Student: How does a binder grip a site that mixes exposed aromatic rings with charged side chains? My target is an iron chaperone from an unclassified Macrococcus, and my binder is a nanobody.

Target: MHKFDPFFDKLEDVNQLGKVQDLFEWVENTFPQLEREFKWNTPMYSDHGTFILGVSTAKAHISIAPENKTMERFKDKIEAAGYTQTAGLFKVKWKQEFDYNLLKEMIEYNIEDKKDVETFWRK

Starting nanobody: QVQLVESGGGLVQPGGRLRLSCAASGFTGEPDLTQWYRQSPGTERELVAAIAVGDWFIDYGDSVKGRFTISRDNAKTTVYLEMNSLKPEDTATYYCSAEQGDREYWGRGTQVTVSS

Here is the predicted structure of the unmutated complex.
């Protein structure tokens, strides 16, 4: 049983399900040290117990949440990739492609910046 | 001094509505997570609703899903719990909780009683 199965079960559209599964497979293949967390019915990845990346969905998009500090650091690159954003997340429309180079940079930044963080959330 | 203050509890008839407020002060910015919990006598405290910073996720307990809505005001200092279609089993003390970094804060609670 996949830890994220309750989240997958809510995605009735086959293409949406496939897109989300492709993202998670990419994350896990690229960063095998990350651990799956399923909290508040929401899929998340952690490293040594600290939050690295979260994913949620809406009718029109996938939301990717790397914490506010990372959103601020990558604000211009996220905009250049064509993604709308809030202070805490950016949105990838179902028909948009993931910018995997940008995702890699953001996750690498979080892993390094939080290497000494022992709490779930960044201080 | 960080504080969470709940308000909006009271006595209401079955099928009624209430709006709870959790006013936060003393935080530097929006908490990572704000939650509503409830507890009735003789039961364990249960999660009612949760809202993450920037609203990037929202979650509800199974027993309230579809009836309750958690939200945040534009100033991001108050979190609301809109409670619709209230039932006698919703009778409980409702607590606001917030997490920021390694710290967890709790309000003193507000009573909701659903009774004829």
């Amino acid at each position: 049983m996949h830890k994220f199965d309750p989240f997958f079960d809510k995605l009735e559209d086959v293409n949406q399900l496939g897109k989300v599964q492709d993202l998670f497979e990419w994350v896990e293949n690229t960063f095998p040290q990350l651990e799956r967390e399923f909290k508040w019915n929401t899929p998340m990845y952690s490293d040594h117990g600290t939050f690295i990346l979260g994913v949620s969905t809406a009718k029109a998009h996938i939301s990717i949440a790397p914490e506010n500090k990372t959103m601020e650091r990558f604000k211009d690159k996220i905009e250049a990739a064509g993604y709308t954003q809030t202070a805490g997340l950016f949105k990838v429309k179902w028909k948009q492609e993931f910018d995997y180079n940008l995702l890699k940079e953001m996750i690498e930044y979080n892993i390094e910046d939080k290497k000494d963080v022992e709490t779930f959330w960044r201080k | 001094q960080v504080q969470l203050v709940e308000s909006g509890g009271g006595l209401v008839q079955p099928g009624g509505r209430l709006r709870l407020s959790c006013a936060a002060s003393g935080f530097t910015g929006e908490p990572d997570l704000t939650q509503w919990y409830r507890q009735s006598p003789g039961t364990e405290r249960e999660l009612v609703a949760a809202i993450a910073v920037g609203d990037w996720f929202i979650d509800y307990g199974d027993s309230v899903k579809g009836r309750f809505t958690i939200s945040r005001d534009n100033a991001k200092t108050t979190v609301y719990l809109e409670m619709n279609s209230l039932k006698p089993e919703d009778t409980a003390t409702y607590y606001c909780s917030a997490e920021q970094g390694d710290r967890e804060y709790w309000g003193r609670g507000t009573q909701v009683t659903v009774s004829s």

Tutor: It must cover the greasy surfaces while accommodating the polar groups between them. The structures and binding effects we discuss are all predicted, not measured, and numbering runs sequentially along each chain. Initially, the binder's Trp56 lies against the target's Thr42, Met44, Phe51, Gly54, Ala65 and Leu89, while other loop residues meet the target's Trp40 and Trp121.

Student: Does predicted binding survive the binder swaps Gly54 to Phe, Phe57 to Tyr and Glu99 to Asp?

Tutor: No, it weakens sharply, leaving no reliable pose. In CDR2, Gly54 skims the target's Leu89 and Phe57 rests on its Trp40, Thr42 and Met44. In CDR3, Glu99 hydrogen-bonds to target Trp121. Added bulk or shortened reach could be responsible. The start remains the working design.

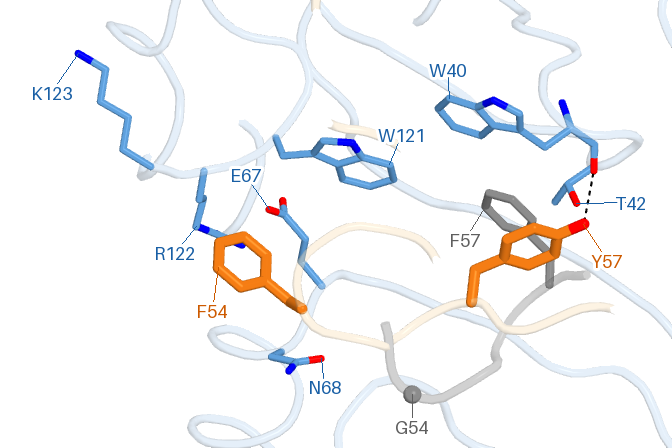
Phe57 to Tyr and Gly54 to Phe near target Trp40, Thr42 and Glu67, with old side chains gray, new ones orange and target residues blue. Dashes in these pictures mark polar contacts in a single prediction; some don't hold up in repeat predictions, and the text doesn't count them.

Student: Are Leu33 to Phe, Asp59 to Leu and Glu99 to Asp expected to enhance or reduce affinity?

Tutor: To reduce it greatly, with no convincing placement. Leu33 in CDR1 and Asp59 in CDR2 both lean on target Trp40. Asp59 also hydrogen-bonds to target Asn41, which a leucine side chain cannot do.

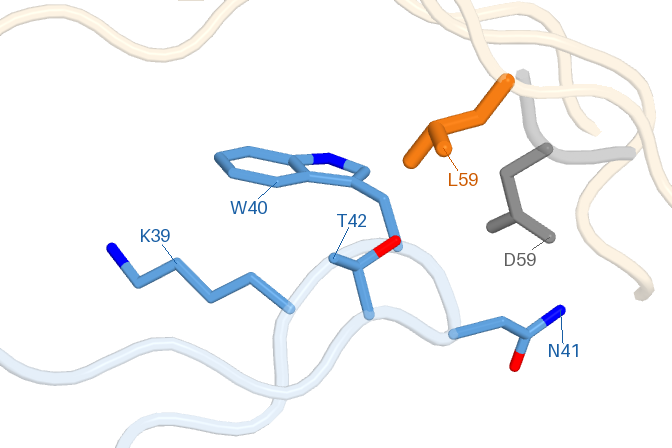
Asp59 to Leu beside target Trp40 and Asn41.

Student: Is modelled binding preserved, improved or reduced after Glu30 to Pro, Glu99 to Gly and Asp102 to Glu?

Tutor: Much reduced, and the pose is uncertain. Glu30 in CDR1 has no stable partner, but glycine removes the side chain reaching target Trp121. Lengthening Asp102 in CDR3 might also disturb its salt bridge to target Lys123.

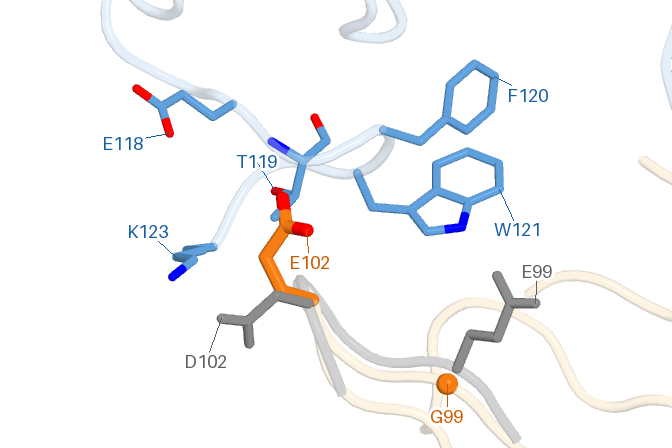
Asp102 to Glu and Glu99 to Gly, overlaid on the earlier pose near target Trp121 and Lys123.

Student: Should I expect Gln35 to Trp, Trp56 to Asn and Phe57 to Tyr to boost binding?

Tutor: No, expect a steep decline, without a dependable pose. Asparagine is probably too small and polar for the patch under Trp56 in CDR2. A bulky ring also replaces Gln35, CDR1's hydrogen-bond partner for target Trp40.

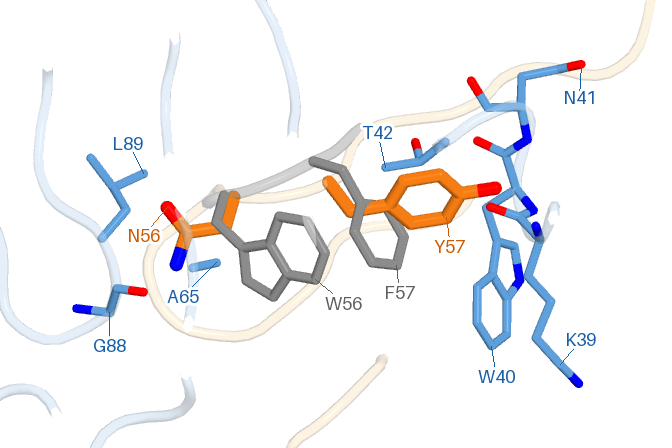
Trp56 to Asn and Phe57 to Tyr, overlaid on the earlier pose near target Trp40, Thr42 and Leu89.

Student: Does binding survive Ala50 to Tyr and Asp59 to His in the prediction?

Tutor: No, it falls far, and no clear pose emerges. Ala50 in CDR2 grazes target Trp40, so tyrosine may crowd that ring. Histidine may not reproduce Asp59's bond to target Asn41.

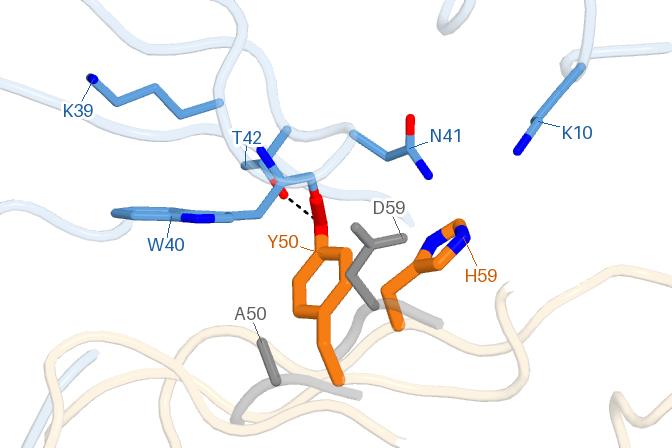
Ala50 to Tyr and Asp59 to His around target Trp40 and Asn41.

Student: Would Leu33 to Val, Val53 to Ile and Phe57 to Leu be affinity-enhancing or affinity-reducing?

Tutor: They are expected to be strongly reducing, with the placement unresolved. Val53 in CDR2 only brushes target Asn68. The other swaps shrink side chains touching target Trp40, but their separate effects are hidden.

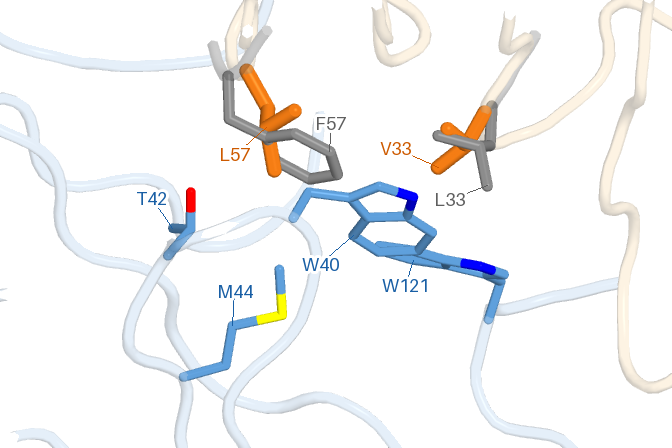
Phe57 to Leu and Leu33 to Val near target Trp40, Met44 and Trp121.

Student: Do Leu33 to Pro, Val53 to Lys and Gly54 to Ala preserve, improve or reduce binding?

Tutor: They reduce predicted binding heavily, giving no trustworthy pose. Proline beside target Trp40 and the loss of a flexible glycine could each distort a loop.

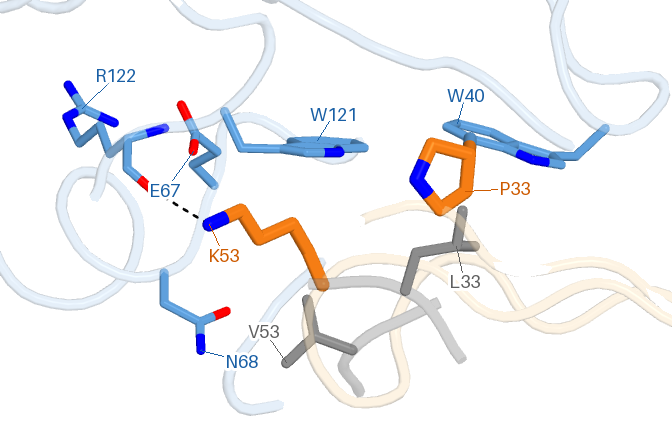
Leu33 to Pro and Val53 to Lys near target Trp40, Glu67 and Asn68.

Student: Is a boost likely from Gly54 to Lys and Asp59 to Met?

Tutor: No, expect a large decline and no settled pose. Lysine adds bulk and charge near target Leu89, while methionine is a poor hydrogen-bond partner for target Asn41.

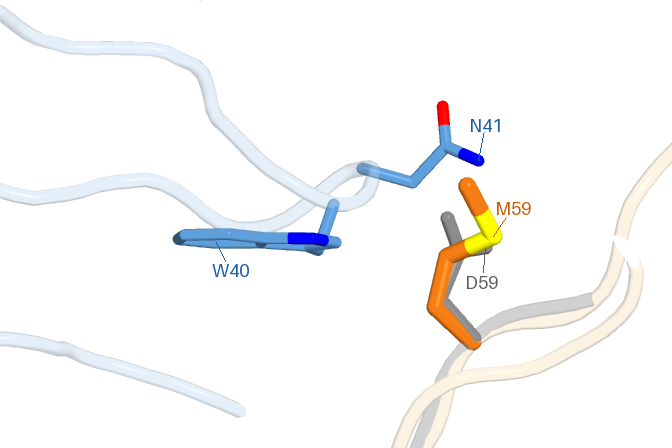
Asp59 to Met, overlaid on the earlier pose beside target Trp40 and Asn41.

Student: Does modelled binding survive Asp32 to Ala and Gln35 to Leu?

Tutor: Yes, and it improves. Asp32 in CDR1 sits near target Glu67, and alanine removes that like-charge pairing while still touching target Trp121. Leu35 gives up the hydrogen bond to target Trp40 and only grazes it. Elsewhere, Trp56 gains contact with target Val55, and Asp102 loses its salt bridge. Relieved repulsion is a plausible reason, though neither swap is tested alone. This becomes the working design.

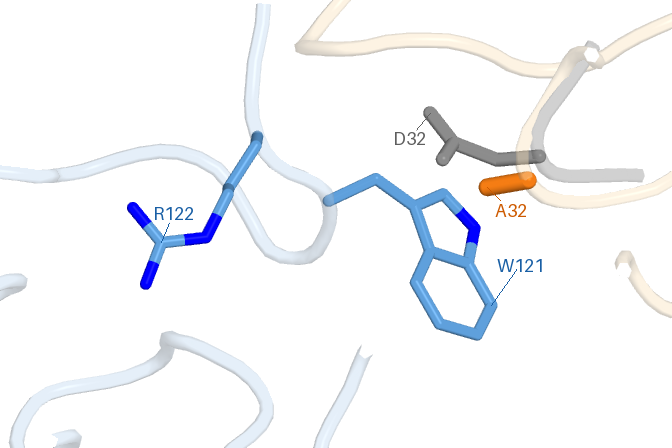
Asp32 to Ala near target Trp121 and Arg122.

Student: On that background, are Gly29 to Asn, Val53 to Arg and Asp102 to Gln expected to raise or lower affinity?

Tutor: To lower it greatly, with no credible pose. Gly29 in CDR1 has no lasting contact, Val53 skims target Asn68, and Asp102 rests on target Thr119. Those contacts don't explain the drop.

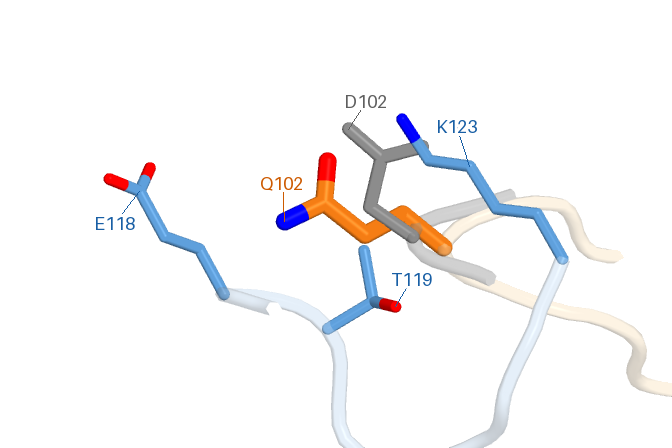
Asp102 to Gln near target Thr119 and Lys123.

Student: Is predicted binding preserved, improved or reduced after Val53 to Gln, Trp56 to Gly and Asp102 to Thr?

Tutor: Severely reduced, and the binder cannot be placed reliably. Glycine strips away the ring covering the target's Met44, Phe51 and their neighbours, the likeliest cause among these swaps.

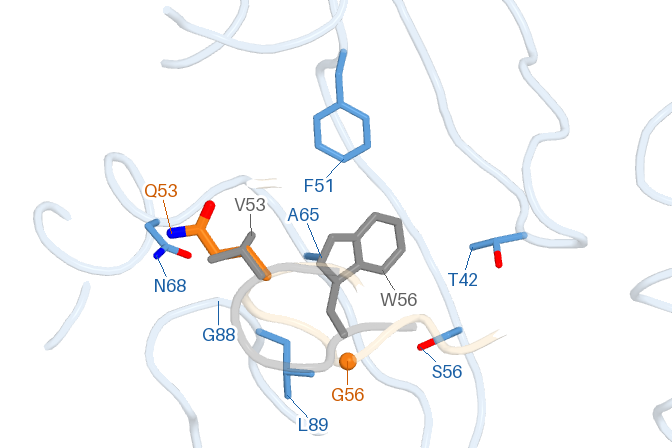
Trp56 to Gly and Val53 to Gln, overlaid on the earlier pose near target Phe51, Asn68 and Leu89.

Student: Should I expect Asp55 to Met and Gly101 to Ile to strengthen binding?

Tutor: No, expect a major decline and an uncertain pose. Asp55 in CDR2 just reaches target Leu89. Gly101 in CDR3 pairs backbone to backbone with target Arg122, an approach that a branched side chain might obstruct.

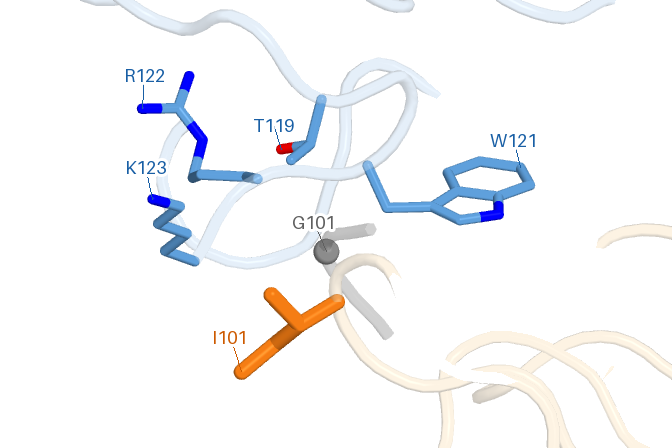
Gly101 to Ile beside target Trp121 and Arg122.

Student: Does binding survive just Val53 to Arg and Asp102 to Gln?

Tutor: No, it is predicted to weaken greatly, although a pose does form. Arg53 brushes target Asn68 as valine does, and Gln102 rests on target Thr119 as aspartate does. Such similar contacts leave the loss unexplained.

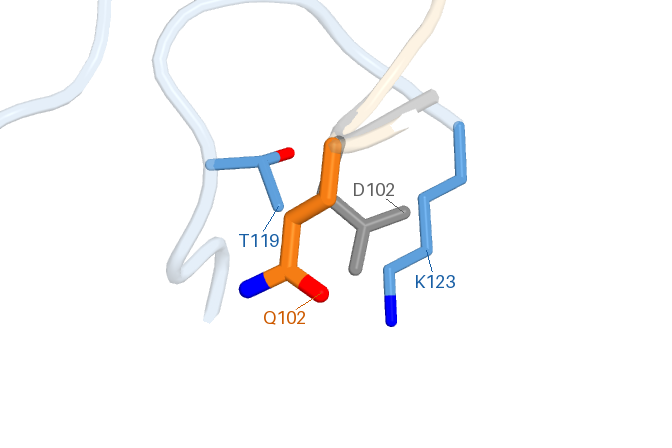
Asp102 to Gln beside target Thr119 and Lys123.

Student: Are Ala50 to Pro, Gly54 to Pro and Glu99 to Gln expected to enhance or reduce affinity?

Tutor: To reduce it drastically, with no firm pose. The prolines could bend CDR2 near target Trp40 and Leu89, and glutamine removes the charge from the group bonding to target Trp121.

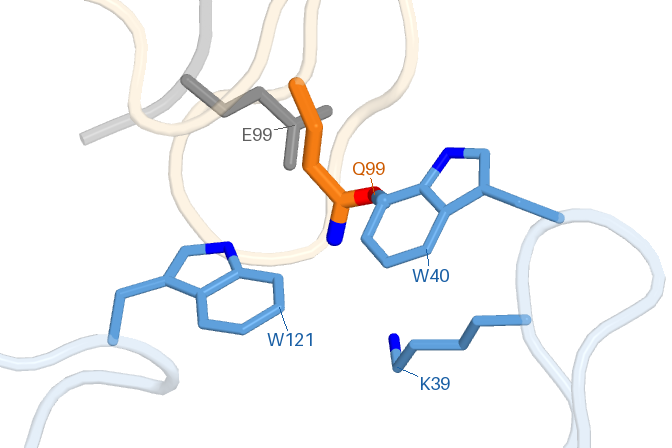
Glu99 to Gln near target Trp40 and Trp121.

Student: Do Val53 to Thr and Trp56 to Phe preserve, improve or reduce modelled binding?

Tutor: They reduce it. Thr53 gains a hydrogen bond to target Asn68. Phe56 keeps most of tryptophan's contacts and the backbone bond to target Ser56, also packing against that residue, but no longer reaches target Leu89. Reduced coverage may outweigh the new bond.

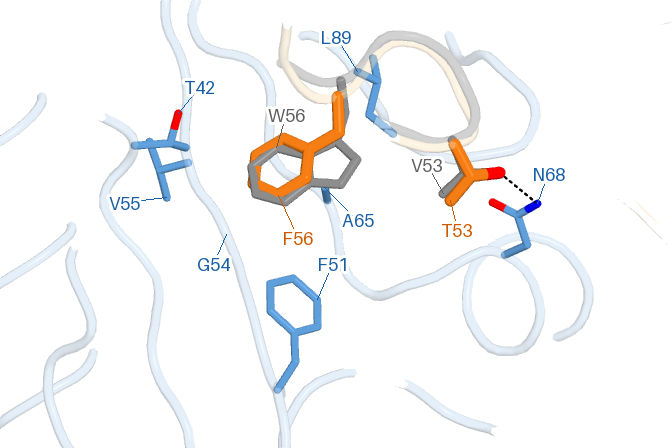
Trp56 to Phe and Val53 to Thr near target Phe51, Asn68 and Leu89.

Student: Should I expect Leu33 to Val, Val53 to Arg and Asp102 to Gln to boost binding?

Tutor: Yes, a boost is likely. Val33 touches the target's Trp121 as well as its Trp40. Arg53 grazes target Glu67, and Gln102 adds a hydrogen bond to the backbone of target Phe120. Leu35 and Ala50 settle against target Trp40, while Gly101 now pairs with the backbone of target Trp121.

The other two swaps fare badly without Val33, so it makes the difference here, perhaps by letting the loops sit closer. Its earlier poor showing with Ile53 and Leu57 suggests that context matters. This becomes the working design.

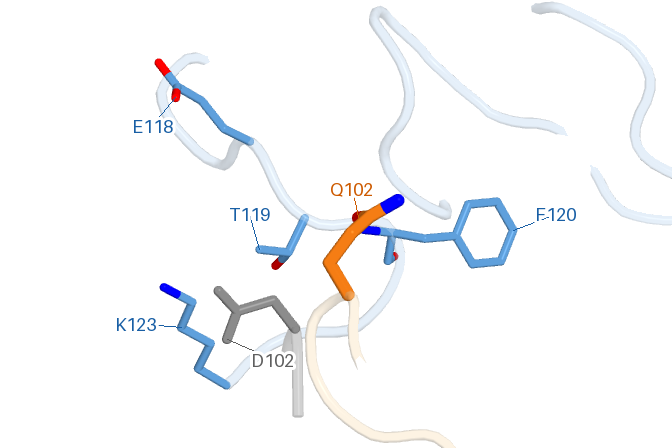
Asp102 to Gln beside target Thr119 and Phe120.

Student: Does predicted binding survive Val33 to Asn, Glu99 to Leu and Gly101 to Asn?

Tutor: No, it weakens sharply, with no dependable pose. Asn33 brings polarity between the target's tryptophans, Leu99's side chain cannot hydrogen-bond to target Trp121, and Asn101 may disturb the backbone pairing.

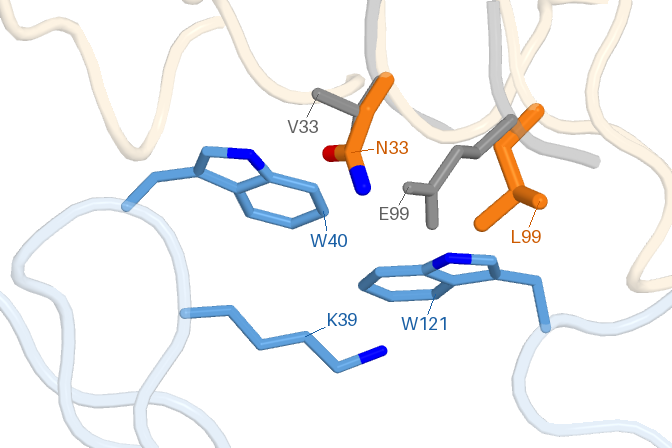
Val33 to Asn and Glu99 to Leu, overlaid on the earlier pose near target Trp40 and Trp121.

Student: Which design is best overall?

Tutor: The one carrying Asp32 to Ala, Leu33 to Val, Gln35 to Leu, Val53 to Arg and Asp102 to Gln. It is predicted to bind far better than the start, with a confidently modelled interface.

Final nanobody: QVQLVESGGGLVQPGGRLRLSCAASGFTGEPAVTLWYRQSPGTERELVAAIARGDWFIDYGDSVKGRFTISRDNAKTTVYLEMNSLKPEDTATYYCSAEQGQREYWGRGTQVTVSS

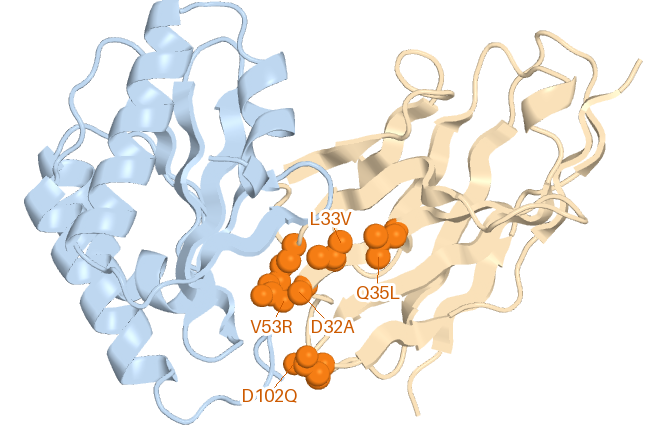
The final complex, with the target pale blue, the binder pale orange and side chains that differ from the start as orange spheres.

Student: So what does this target want?

Tutor: The predictions favor a large aromatic at binder position 56, with tryptophan covering the patch around target Met44, Phe51 and Leu89 and Phe57 alongside. Compact nonpolar residues, Ala32, Val33, Leu35 and Ala50, suit the surface formed by target Trp40 and Trp121. Asp59 and Glu99 supply hydrogen bonds to target Asn41 and Trp121, while Gln100, Gly101 and Gln102 bond to the target's backbone from Phe120 to Arg122.

They argue against an acid near target Glu67, shrinking Trp56, replacing the binder's Gly54 or Gly101, losing the polar partners at 59 and 99, or combining Arg53 and Gln102 without Val33. Most of these warnings come from grouped swaps, so they apply more firmly to the combinations than to any single residue.